# A nanobody against a Gemmatimonadota chromo domain-containing protein

A tryptophan sits among the aromatic and acidic side chains that line the strands of this site. The target is a chromo domain-containing protein from Gemmatimonadota, possibly just one domain of it, and the binder is a nanobody.

Target sequence: MKDATLGGYIREHERPPAFEGRDGDSYTVEIITELSDEGTWCAYLFFLRWEGDEPIGHVESEYLVEAATEAAVRAEVGKLTLHEVRRVLDGLVSG

Starting nanobody: EVQLVESGGGLVEAGGSLRLSCVASGLTSRIIIMAWFRQVPGQEREFVSHINVSGGSTYYADSVKGRFTISRDNAKNAMYLQMNELKPDDTAVYYCAAIVRYPGSGGGGRVELFWGQGTQVTVSS

Structures and changes in binding are all predicted here, and none is measured. Residues are numbered sequentially along each chain, not by an antibody scheme. Every substitution is made in the binder, and each trial is compared with the parent, the best design so far.

## CDR2 along the target's E30 and R74

Q: If we make N52->G, do we lose affinity?

A: Yes, predicted affinity falls sharply. The parent's N52 lies against the target's E30 and hydrogen-bonds to it. Glycine has no side chain to offer the carboxylate and may also loosen the loop, though the variant cannot be placed reliably enough to check.

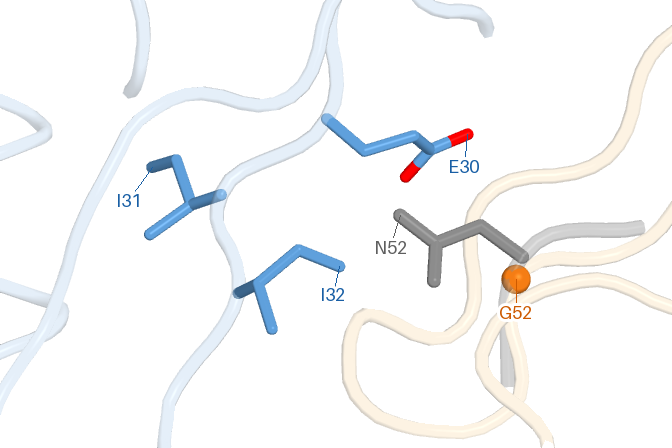
N52->G near target E30, I31 and I32, with the old side chain gray, the new one orange and the target's residues blue. These views use one predicted model apiece and draw its polar contacts as dashes; the text goes by what most predictions agree on, which may be fewer bonds.

Q: State how S54->I alters the interaction with the target.

A: The modelled interaction is greatly diminished. The binder's S54 hydrogen-bonds through its backbone to R74 on a target helix. A branched, nonpolar side chain may crowd that approach, but the variant's position is uncertain.

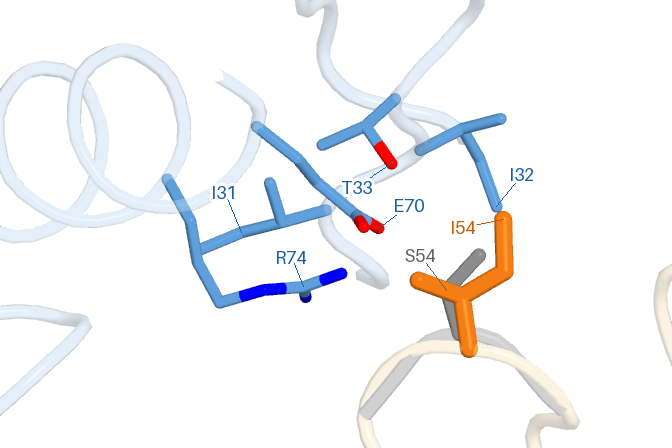
S54->I, laid onto the parent's pose, near target T33, E70 and R74.

Q: Would the binder bind better or worse after S54->W?

A: Worse, by prediction, though less so than with isoleucine. Again no dependable pose emerges. The spot beside the target's R74 seems to suit a small residue, although size alone cannot explain why tryptophan costs less.

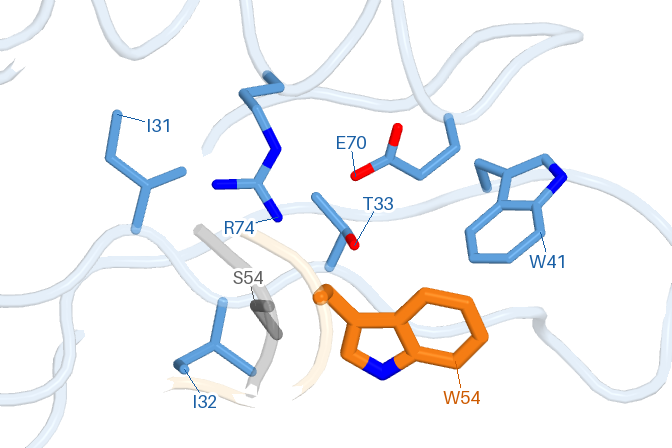
S54->W near target T33, W41 and R74.

Q: Rate T58->S/Y59->F as a modification to binding.

A: Beneficial, most likely, and this becomes the parent. Binder position 58 only grazes the target either way. F59 gives up tyrosine's hydrogen bond to the backbone of target P16 but still rests on P16, T28 and W50, while binder S57 gains a hydrogen bond to target E30. The ring appears to matter more than the hydroxyl, though neither substitution is tested alone.

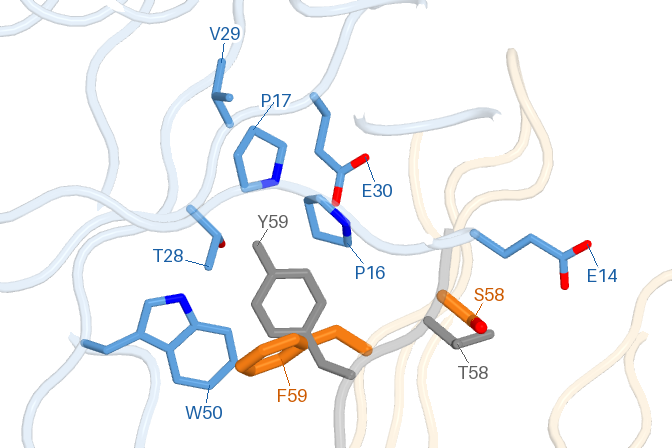
T58->S/Y59->F near target P16, T28 and W50.

## The aromatic strands and their borders

Q: Would L113->F compromise the binder's hold on the target?

A: Unlikely; the predicted hold tightens, and F113 is carried forward. Leucine at this CDR3 position makes no lasting contact, whereas phenylalanine reaches the target's L48 and P55, plausibly covering a nonpolar patch. In the framework, binder R45 gains a salt bridge to target E54 and binder F47 a backbone hydrogen bond to target D53. Binder S57 loses its recent hydrogen bond.

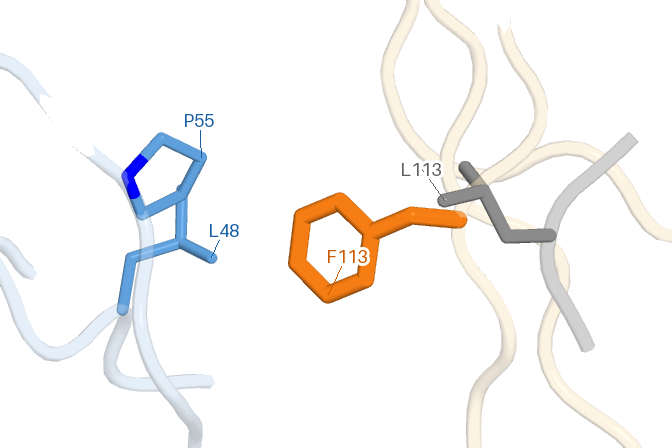
L113->F near target L48 and P55.

Q: Would F59->Y/F113->M tighten or loosen the grip?

A: Loosen it considerably, as modelled. Flexible M113 fails to settle on the target's L48 and P55, and the two framework bonds just gained disappear. Y59 keeps target P16 but loses R15. The missing ring at 113 is a reasonable suspect, but the tyrosine may share the blame.

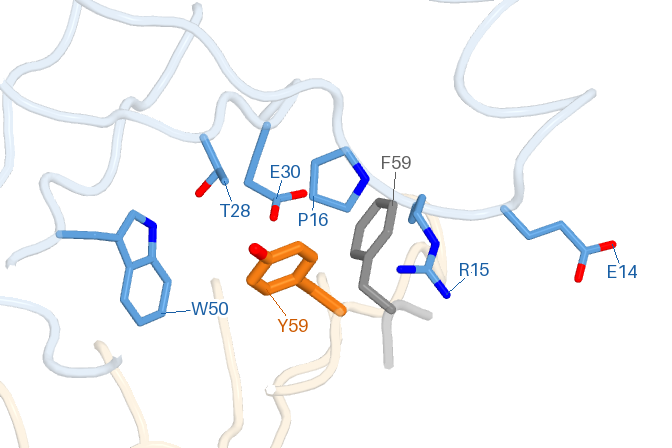
F59->Y near target R15, P16 and W50.

Q: If we make I32->R/G109->V, do we lose affinity?

A: Yes, a large loss is predicted, with no trustworthy pose. In the parent, I32 of CDR1 nestles against the target's own I32 and F46, and G109 of CDR3 makes a backbone hydrogen bond to target E60. Arginine could put a charge on a greasy surface, and valine could restrict the loop. Either might be responsible.

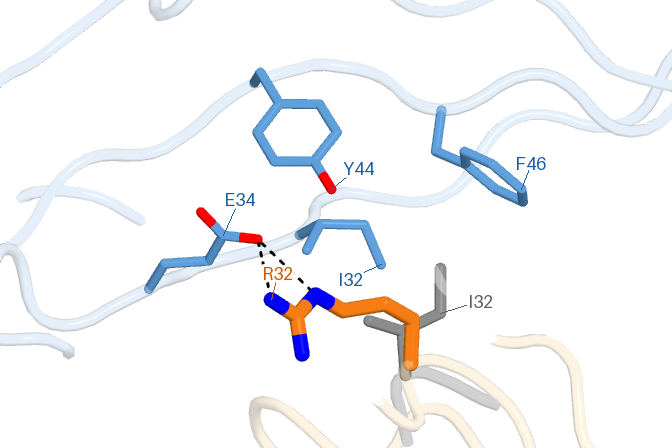
I32->R near target I32, E34 and F46.

Q: How does V111->T alter the interaction?

A: The computed interaction is diminished. T111 keeps valine's packing on target F46 and H58 and adds hydrogen bonds to H58 and E60. Elsewhere, other contacts form, but binder F47 loses its bond to target D53, and binder S54 loses target I32 and T33. Those distant losses may outweigh the gains.

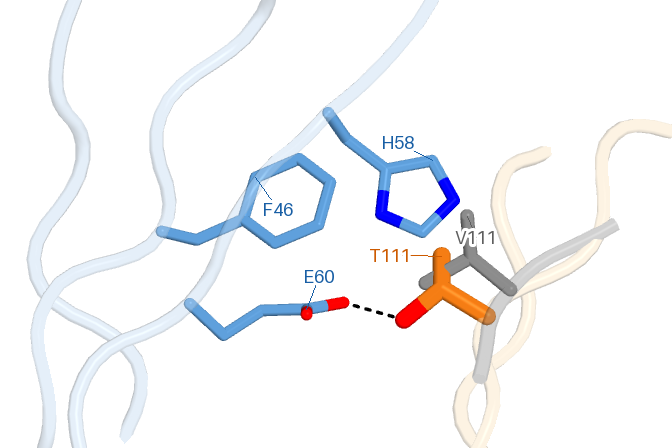
V111->T near target F46, H58 and E60.

## The CDR2 turn and CDR3

Q: Would the binder bind better or worse after G55->A/S57->D?

A: Better, according to the prediction, and both are carried forward. Neither residue makes much contact: A55 brushes target I31, E70 and R74, and D57 brushes I10. Binder H50 now packs against target E30 and binder F59 against I10, while binder I33 and S54 each lose a packing contact. The pair may act indirectly by reseating CDR2.

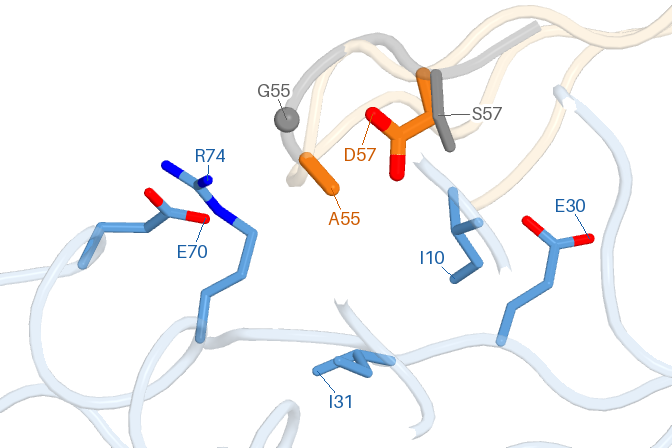
G55->A/S57->D near target I10, E30 and R74.

Q: Rate V111->T as a modification to this new parent.

A: Beneficial, most likely, and it is kept. T111 again lies on target F46 and H58 and hydrogen-bonds to E60, although binder G109 loses its bond to E60 and binder S54 its bond to T33. This time the binder's F47 stays bonded to target D53, and its R30 gains a salt bridge to E34 and a hydrogen bond to the T33 backbone. The parents differ only at 55 and 57, so threonine's value apparently depends on how the rest of the binder sits.

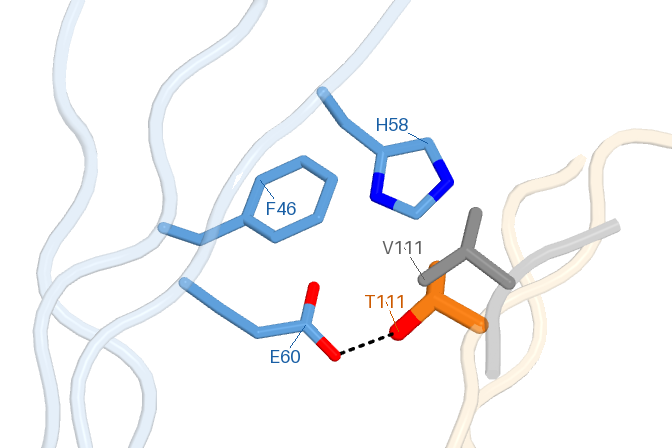
V111->T near target F46, H58 and E60.

Q: Would S54->N/G106->S compromise the hold?

A: Yes, the predicted hold weakens. Binder position 106 stays out of steady contact. N54 trades target R74 for W41 and the T33 backbone, while binder R30 loses both T33 and E34. Asparagine may displace the arginine, though an effect of S106 on CDR3 cannot be excluded.

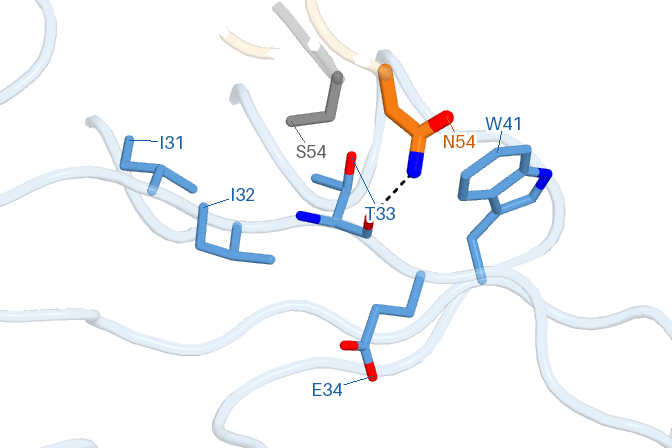
S54->N near target T33, E34 and W41.

## The acidic residues and neighbouring nonpolar patches

Q: Would H50->W/R101->S tighten or loosen the grip?

A: A much looser grip is expected. The binder's new W50 keeps the hydrogen bond to target E30 and packs widely, on P16, E30, L48 and W50, but the pose shifts and binder F47 leaves target D53. S101 retains only a hydrogen bond to target E34, where arginine bridged E34 and E60 and lay on Y44. Lost charge pairing, added bulk or both could account for this.

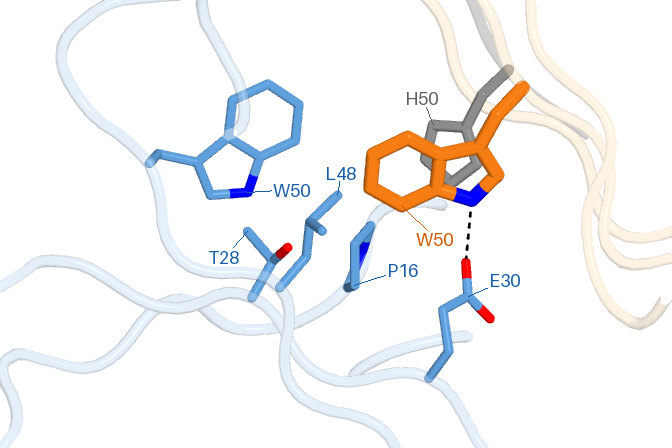
H50->W near target P16, E30, L48 and W50.

Q: If we make R30->P/F59->L, do we lose affinity?

A: Yes, predicted affinity drops steeply, and the binding position becomes uncertain. Proline cannot reproduce the bonds from binder R30 to target T33 and E34. Leucine probably covers less of target I10, E14, R15 and P16 than the ring of F59 does. The two effects cannot be separated.

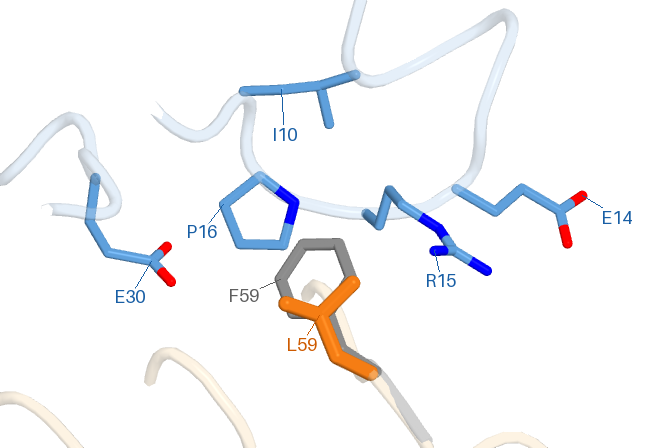
F59->L, laid onto the parent's pose, near target I10, E14, R15 and P16.

Q: State how I32->P alters the interaction.

A: The modelled interaction is greatly diminished. Proline still touches the target's I32 but no longer reaches F46. Binder T111 picks up hydrogen bonds, yet binder R30 loses target T33 and binder F47 loses D53. This position seems to need isoleucine's nonpolar reach, and proline may also distort CDR1.

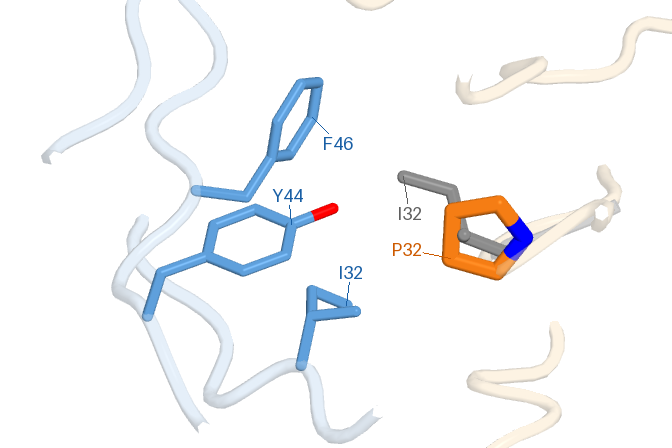
I32->P near target I32, Y44 and F46.

Q: Would the binder bind better or worse after R101->W/T111->K?

A: Much worse, the prediction suggests. K111 forms a salt bridge to target E60, hydrogen-bonds to Y44 and keeps the packing on F46 and H58. W101 merely leans on target E34, which loses its salt bridges to both binder 101 and binder R30. A lysine nearby apparently cannot replace an arginine spanning two glutamates, and it may carry a cost of its own.

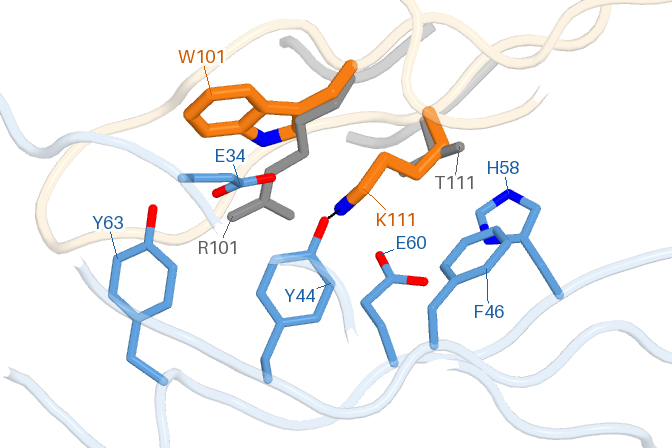
R101->W/T111->K near target E34, Y44, F46 and E60.

Q: Rate N52->L/D57->E as a modification to binding.

A: Very harmful, most likely. E57 gains a salt bridge to target R74, but L52 only packs on target E30, where asparagine hydrogen-bonded to E30 and the I31 backbone. Binder R30 and F47 lose their bonds too. Together with the glycine trial, this points to a need for a polar side chain at 52, though E57 may contribute.

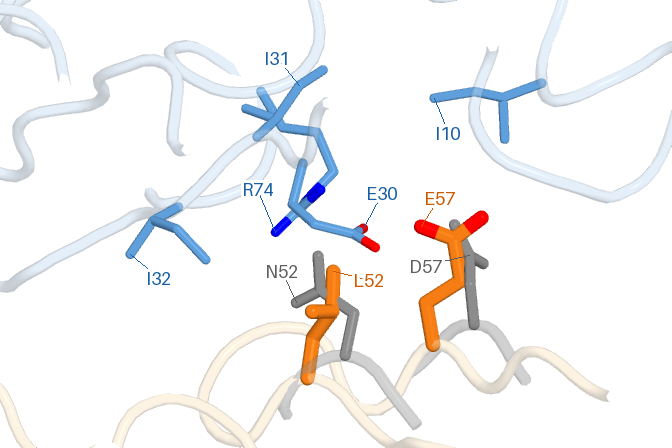
N52->L/D57->E near target E30, I31 and R74.

## The whole interface

The best design carries G55->A/S57->D/T58->S/Y59->F/V111->T/L113->F. It is predicted to bind far better than the start, and its interface is modelled with confidence.

Final nanobody: EVQLVESGGGLVEAGGSLRLSCVASGLTSRIIIMAWFRQVPGQEREFVSHINVSAGDSFYADSVKGRFTISRDNAKNAMYLQMNELKPDDTAVYYCAAIVRYPGSGGGGRTEFFWGQGTQVTVSS

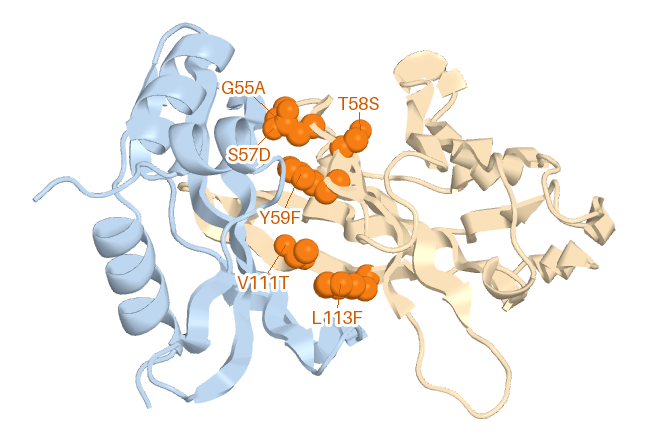
The final complex, with the target pale blue, the binder pale orange and the side chains that differ from the start as orange spheres.

The predictions favor a binder that pairs the target's glutamates with polar partners. Binder H50 and N52 hydrogen-bond to target E30, binder R101 bridges E34 and E60, and binder R30 also engages E34. Threonine at binder 111 can serve E60, but is favored only with A55 and D57 in place.

Nonpolar patches call for matching side chains: isoleucine at binder 32 against target I32 and F46, phenylalanine at 113 on target L48, P55 and H58, and phenylalanine at 59 over the target's R15 and P16. Binder 54 does best as serine, and binder F47 keeps its backbone bond to target D53 in every improved design after it first appears.

The predictions argue against bulk at 54, proline at 32, and giving up the amide at 52 or the arginine at 101, although the evidence on 101 comes only from paired substitutions. They also warn against judging a substitution by its new contacts alone, since several variants gain a bond locally while losing others across the interface.